The target was a cupin domain-containing protein from the Terrabacteria group.

Target sequence: MSIHLDDMPVEIDQGDLQTRYLELGGMSIRYVRVPAGADMAPLLKGLPDDRCPSPHWGIVLTGALNVVHGDGSTETATAGSVYYWPPGHTATTEEPAEFIEVGPVEEMRQFYQHVRAMFSTHEEYEERS

Starting nanobody, numbered sequentially like the target: QLQLVESGGGLVQAGGSMRLSCAASGSISRDIYGWHRQAPGKQRELVAAIIRFFVFYDDSVKGRFTISRDNTKNTVYLQMNSLKVEDTAVYYCARLRFMSDDFFAYWGQGTQVTVSS

All structures and effects on binding here were a model's predictions, presumably reasonable but never measured.

The first variant carried V55H in the binder's CDR2, where Val55 lay against the target's Glu11 and Ile12 and made a backbone hydrogen bond to Glu11. The modelled interaction got weaker, and no reliable pose emerged. Valine's short, branched side chain favors an extended backbone, so it probably suited this target strand better than histidine did.

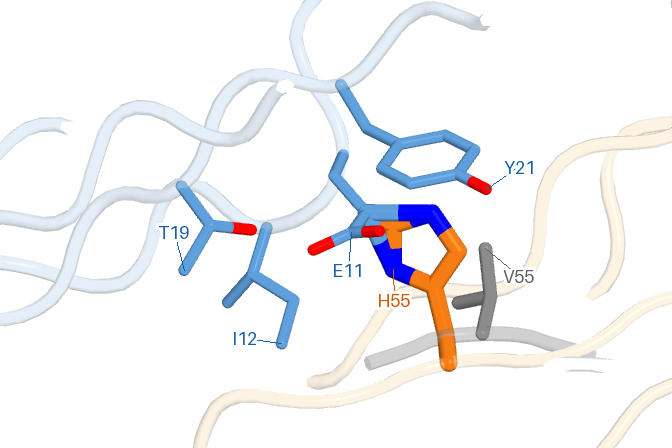
V55H, with the old side chain in gray, the new one in orange, and target residues Glu11, Ile12, Thr19 and Tyr21 in blue. Throughout, dashed lines are the polar contacts of just the one model drawn; some don't hold up in repeat predictions, and the text doesn't count them.

A94N changed a CDR3 alanine that rested on Phe119, in a target helix. This variant ranked worse than the starting design and could not be placed with confidence. Asparagine is larger and more polar, and its amide may have lacked both room and hydrogen-bond partners beside the aromatic ring.

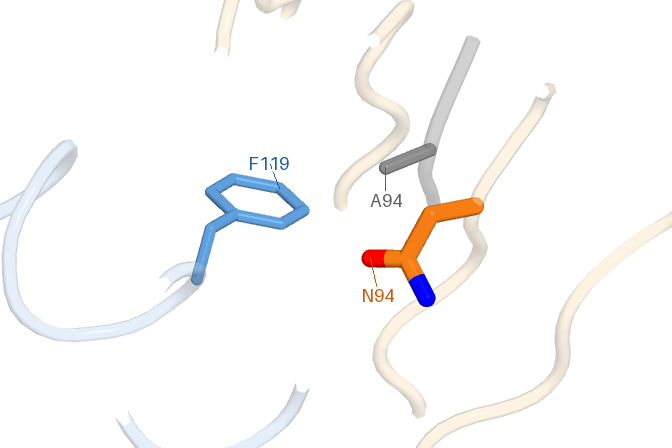
A94N beside the target's Phe119.

In CDR2, I51R replaced an isoleucine that touched the target's Leu43. The swap was predicted to weaken binding greatly. The resulting pose was uncertain, but a long, charged arginine was likely a poor substitute in a contact between two compact hydrocarbon side chains.

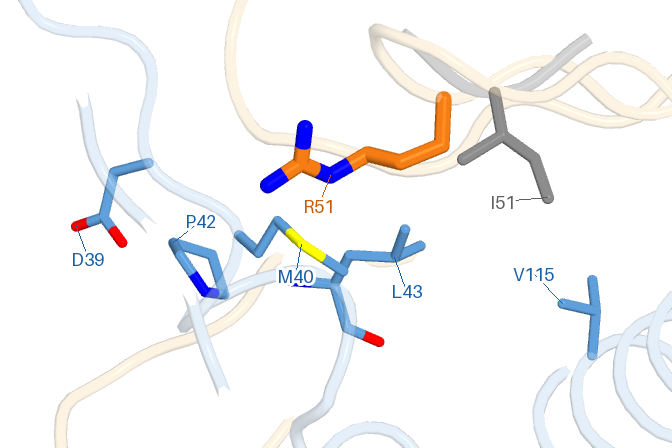
I51R with target residues Asp39, Met40, Pro42, Leu43 and Val115.

Y33I altered a CDR1 tyrosine that only grazed the target's Phe119. The predicted effect was negative, and the model settled on no clear arrangement. So slight a contact did not explain the loss; the tyrosine may instead have supported the binder's own loops.

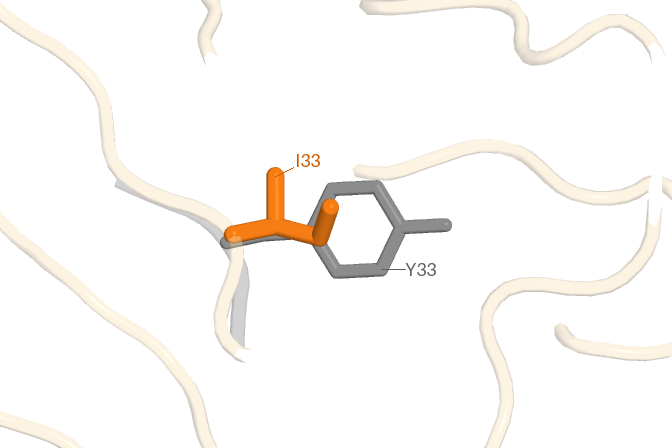
Y33I laid onto the earlier design's pose, with no target residue near enough to draw.

With A94Y, an aromatic ring took the place of the binder methyl group that met the target's Phe119. The variant ranked far worse than the start and gave no dependable pose. Two aromatic rings can pack well together, but only where there is space. Since asparagine had hurt and the larger tyrosine hurt more, crowding was the simplest reading.

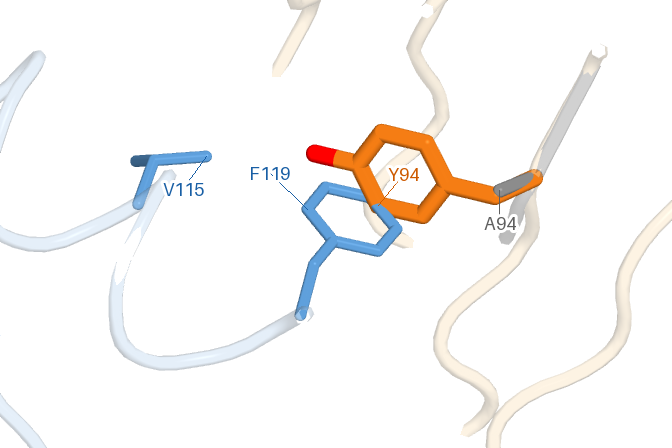
A94Y overlaid on the earlier pose, near target residues Val115 and Phe119.

The swap I32L fell in CDR1, where Ile32 made only glancing contact with the target's Met118 and Phe119. The modelled interaction got much stronger, and this variant became the working design. Leu32 packed against the target's Val115 and Phe119. Elsewhere, binder Phe53 gained contact with target Val32 and binder Phe56 with target Val115, while binder Trp107 lost its contact with Phe119.

Leucine and isoleucine have the same size and similar hydrophobicity, but leucine branches one carbon farther from the backbone. That shape probably let it reach Val115 and Phe119, which lay about one turn apart on the same face of the target helix.

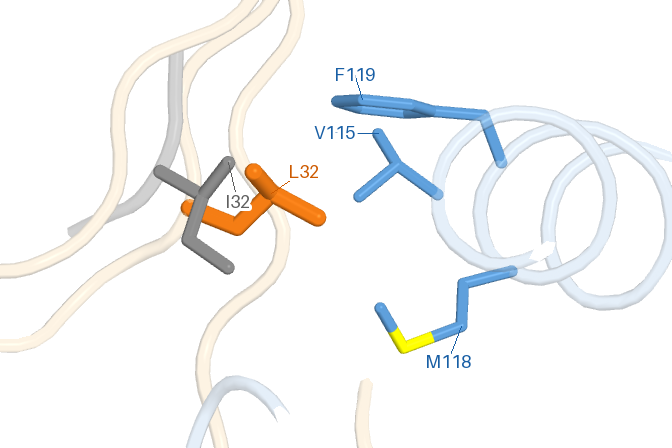
I32L with target residues Val115, Met118 and Phe119.

On this new background, F56W enlarged a CDR2 phenylalanine surrounded by the target's Leu43, Met108, Phe111, Tyr112 and Val115. It was predicted to diminish binding sharply, and the complex had no trustworthy pose. Tryptophan kept the aromatic character, so the likely problem was fitting its double ring into this hydrophobic pocket.

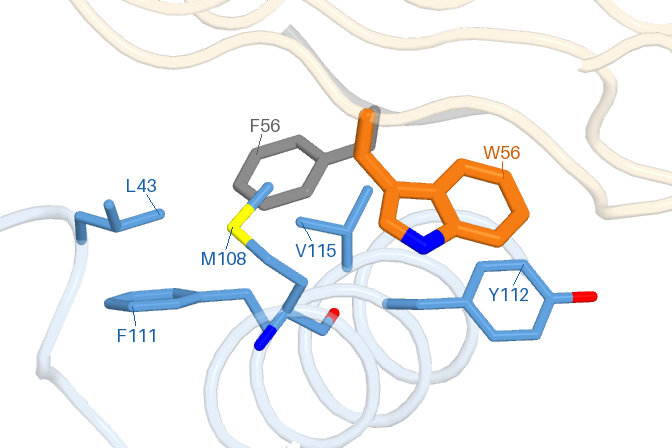
F56W among target residues Leu43, Met108, Phe111, Tyr112 and Val115.

F103S removed a CDR3 ring that lay on the target's Met118 and His122. The predicted effect was strongly negative. No placement was convincing, and a small, polar serine presumably could not cover the stretch of helix that phenylalanine had shielded from water.

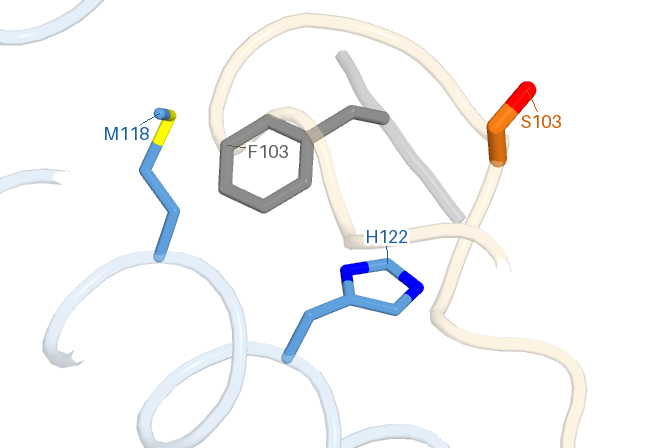
F103S superimposed on the earlier pose, beside target residues Met118 and His122.

Next came Y57W, at a CDR2 tyrosine that just brushed the target's Tyr112. It ranked far worse than the working design. Trp57 made only marginal contact with target Glu11 and Tyr112. Binder Arg52 gained a hydrogen bond to the backbone of target Asp39, and binder Asp59 lost a salt bridge with target Arg109. These modest changes did not clearly account for so large a drop.

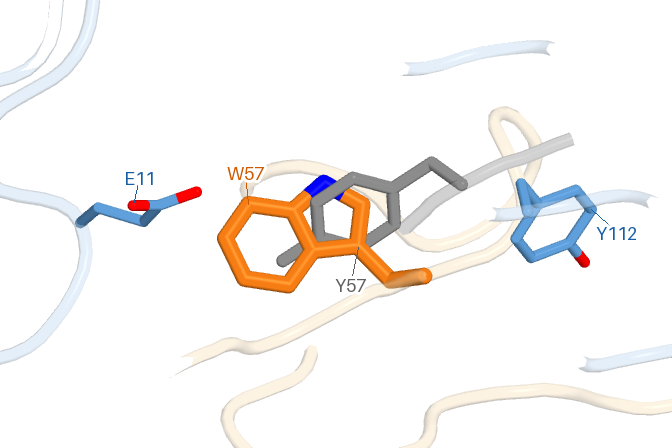
Y57W near target residues Glu11 and Tyr112.

The binder's Phe53, in CDR2, sat against Leu17, Val32 and Val34 on the target's strands, and F53S shortened it to serine. The modelled interaction got much weaker, leaving the pose unresolved. Those three aliphatic side chains likely needed a broad nonpolar partner, which serine could not supply.

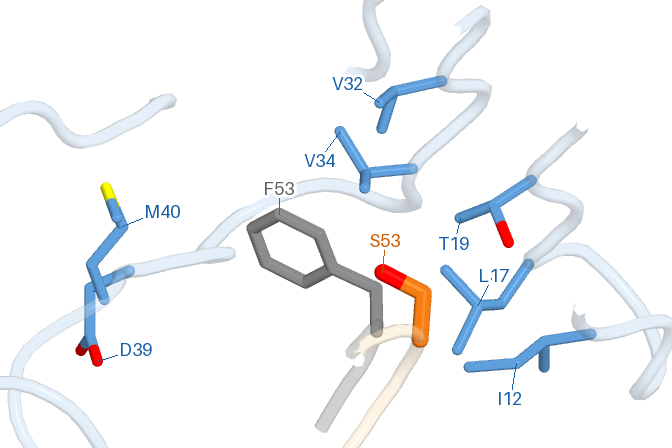
F53S laid onto the earlier pose, with target residues including Leu17, Val32 and Val34.

A105D put a negative charge on a CDR3 position that lightly touched the target's His122, Glu123 and Glu126. This swap was predicted to weaken binding severely. Without a reliable pose the cause remained an inference, but repulsion between aspartate and the two glutamates was a natural candidate.

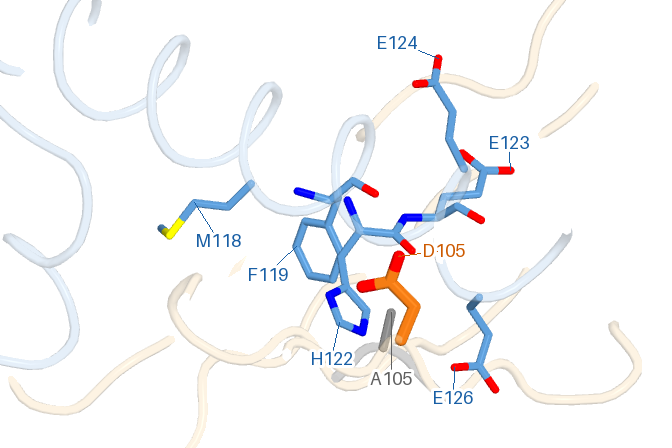
A105D overlaid on the earlier pose, with target residues including His122, Glu123 and Glu126.

One position earlier in CDR3, F104W replaced a phenylalanine that leaned on the target's Tyr125. The variant ranked far worse, and its position on the target was uncertain. The larger ring may have fitted poorly against Tyr125 or disturbed the shape of the binder's loop.

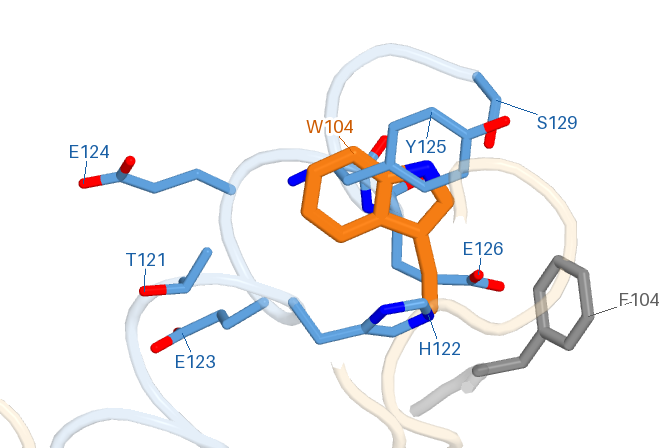
F104W set on the earlier pose, near target residues including His122, Tyr125 and Glu126.

F53H offered a different ring to the target's Leu17, Val32 and Val34, the patch covered by binder Phe53. Its predicted effect was strongly negative, with no well-defined complex. Histidine is aromatic, but smaller and much more polar than phenylalanine. Together with the serine result, this suggested that the patch needed hydrophobic surface and that a ring alone was insufficient.

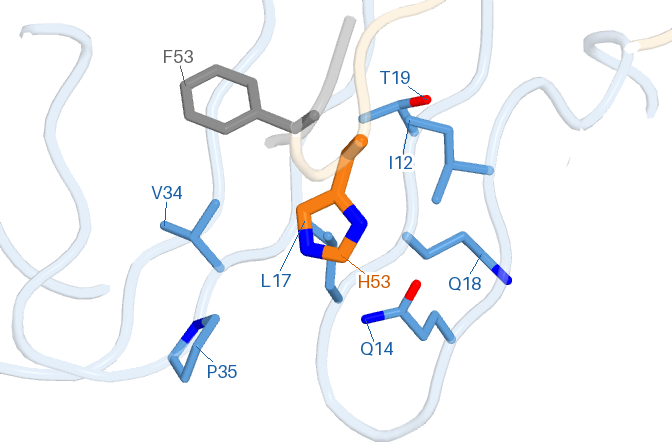
F53H superimposed on the earlier pose, with target residues including Leu17, Thr19 and Val34.

I51A trimmed the CDR2 isoleucine, which in the working design contacted the target's Pro42 and Leu43. The swap was predicted to diminish binding greatly and yielded no secure pose. Alanine was probably too short to fill the space. With arginine also disfavored, the position appeared to need both moderate bulk and nonpolar character.

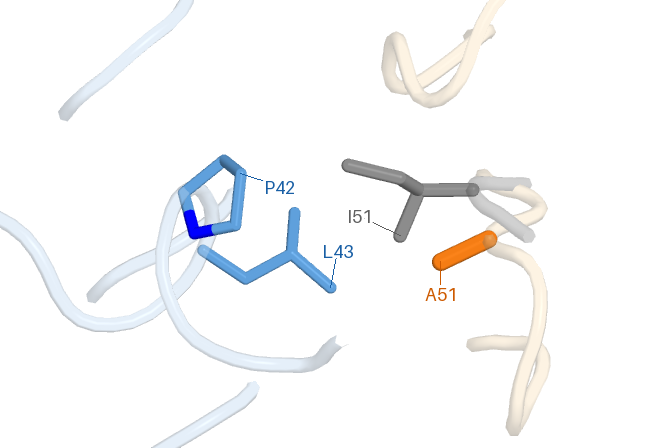
I51A beside target residues Pro42 and Leu43.

R52Q exchanged a CDR2 arginine that lay along the target's Pro42 for a shorter, neutral glutamine. It was predicted to boost binding, and it joined I32L in the working design. Gln52 formed a hydrogen bond to the backbone of target Asp39, while the neighboring binder Phe53 added contacts with target Ala38 and Phe99. Binder Phe56 lost touch with target Met108, and the salt bridge from binder Asp59 to target Arg109 disappeared.

Y57W had also gained a hydrogen bond from position 52 to Asp39 and lost that salt bridge, yet had ranked far worse, so neither change alone explained the outcome. Glutamine may have helped by letting Phe53 settle more fully into its hydrophobic patch.

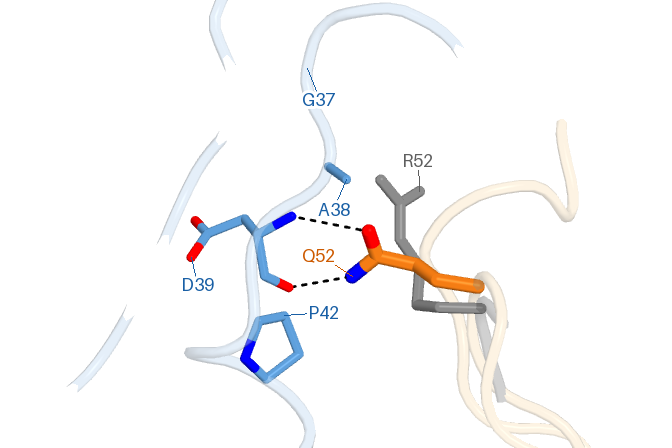
R52Q with target residues Gly37, Ala38, Asp39 and Pro42.

Y106I changed a CDR3 tyrosine that had no consistent contact with the target. Predicted binding stayed about the same, and the swap was not kept. Ile106 touched target Glu126 and made a backbone hydrogen bond to it, and binder Phe54 picked up target Met40. The added contacts evidently brought little net benefit, perhaps because a hydrogen bond near the edge of an interface largely replaces one with water.

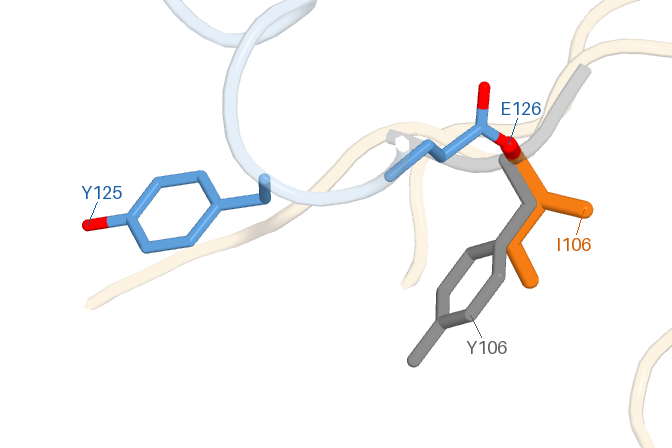
Y106I near target residues Tyr125 and Glu126.

F56M put a flexible, sulfur-containing chain in place of the CDR2 ring that now met the target's Leu43, Phe111, Tyr112 and Val115. The variant ranked about level with the working design, which retained Phe56. Met56 held three of those contacts but lost Leu43. Binder Phe53 traded target Ala38 for Met40, and binder Phe54 gained the target's Arg30 and Met40. Set beside the tryptophan result, this implied that the pocket needed a nonpolar group of suitable size, aromatic or otherwise.

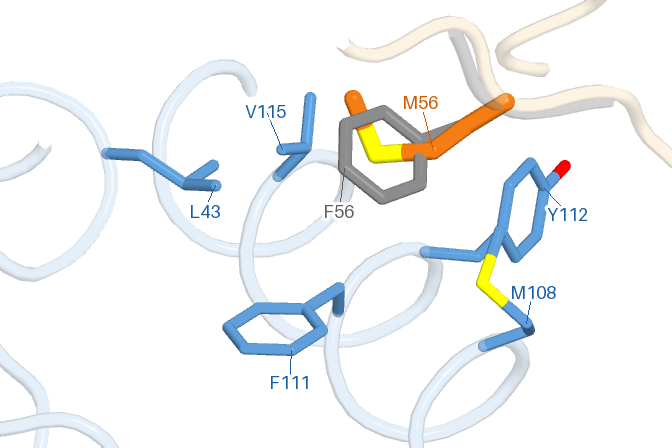
F56M among target residues Leu43, Met108, Phe111, Tyr112 and Val115.

F56R introduced a positive charge where binder Phe56 faced the same target residues, Leu43, Phe111, Tyr112 and Val115. The modelled interaction got far weaker. The binder shifted, with Arg56 now lying on target Phe119 and forming a salt bridge with Glu123. Binder Leu32, Gly34 and His36 all engaged target His122. In exchange, Leu32 left target Val115, His36 left target Phe119, and binder Leu46 lost its backbone hydrogen bond to target Tyr112. Burying a charge in the pocket was probably too costly, and the new polar contacts did not compensate.

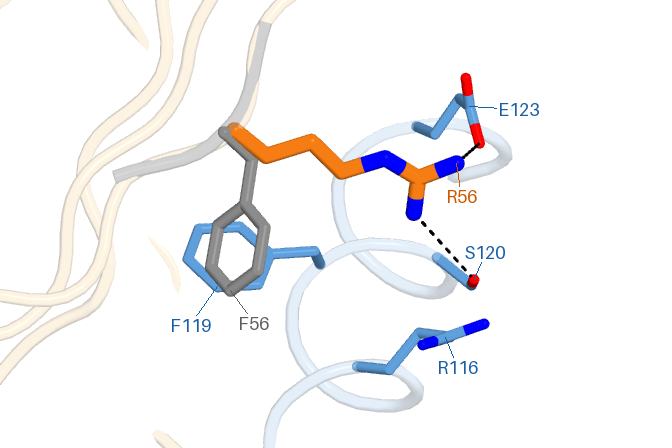
F56R with the old binder laid onto the new pose, near target residues Arg116, Phe119, Ser120 and Glu123.

The best design overall was I32L+R52Q, which ranked far better than the start and had a confidently predicted interface.

Final sequence: QLQLVESGGGLVQAGGSMRLSCAASGSISRDLYGWHRQAPGKQRELVAAIIQFFVFYDDSVKGRFTISRDNTKNTVYLQMNSLKVEDTAVYYCARLRFMSDDFFAYWGQGTQVTVSS

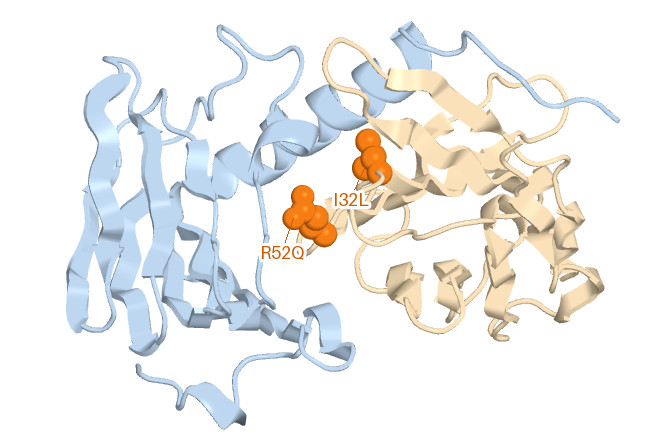
The whole final complex, with the target in pale blue, the binder in pale orange, and the side chains from I32L+R52Q as orange spheres.

Taken together, the predictions favored a binder with closely fitted hydrophobic side chains over both the target's helices and its strands. Along the helix bearing Val115, Met118 and Phe119, they favored leucine at binder position 32, a small alanine at 94 and phenylalanine at 103. Binder position 56 accepted phenylalanine or methionine against target Phe111, Tyr112 and Val115, and position 51 did best with isoleucine against target Pro42 and Leu43. On the strands, the preference was for phenylalanine at binder position 53, with glutamine at 52 reaching the backbone of the nearby target loop and valine at 55 beside target Glu11 and Ile12.

Other binder residues contributed to the final model but were never varied, so their preferences remained unknown. Among them, Leu46, Leu96 and Phe98 added hydrophobic packing, Asp58 hydrogen-bonded to target Tyr112, and Arg30 and Lys62 formed salt bridges with target Asp39 and Glu23, respectively.

The predictions disfavored the polar or charged replacements tried at binder positions 51, 53, 55, 56 and 103, as well as shrinking 51, enlarging 94 and placing an acid at 105 near the target's glutamates. They also went against tryptophan at 56, 57 and 104, and favored keeping the binder's Tyr33 and Tyr57 even though both hardly touched the target.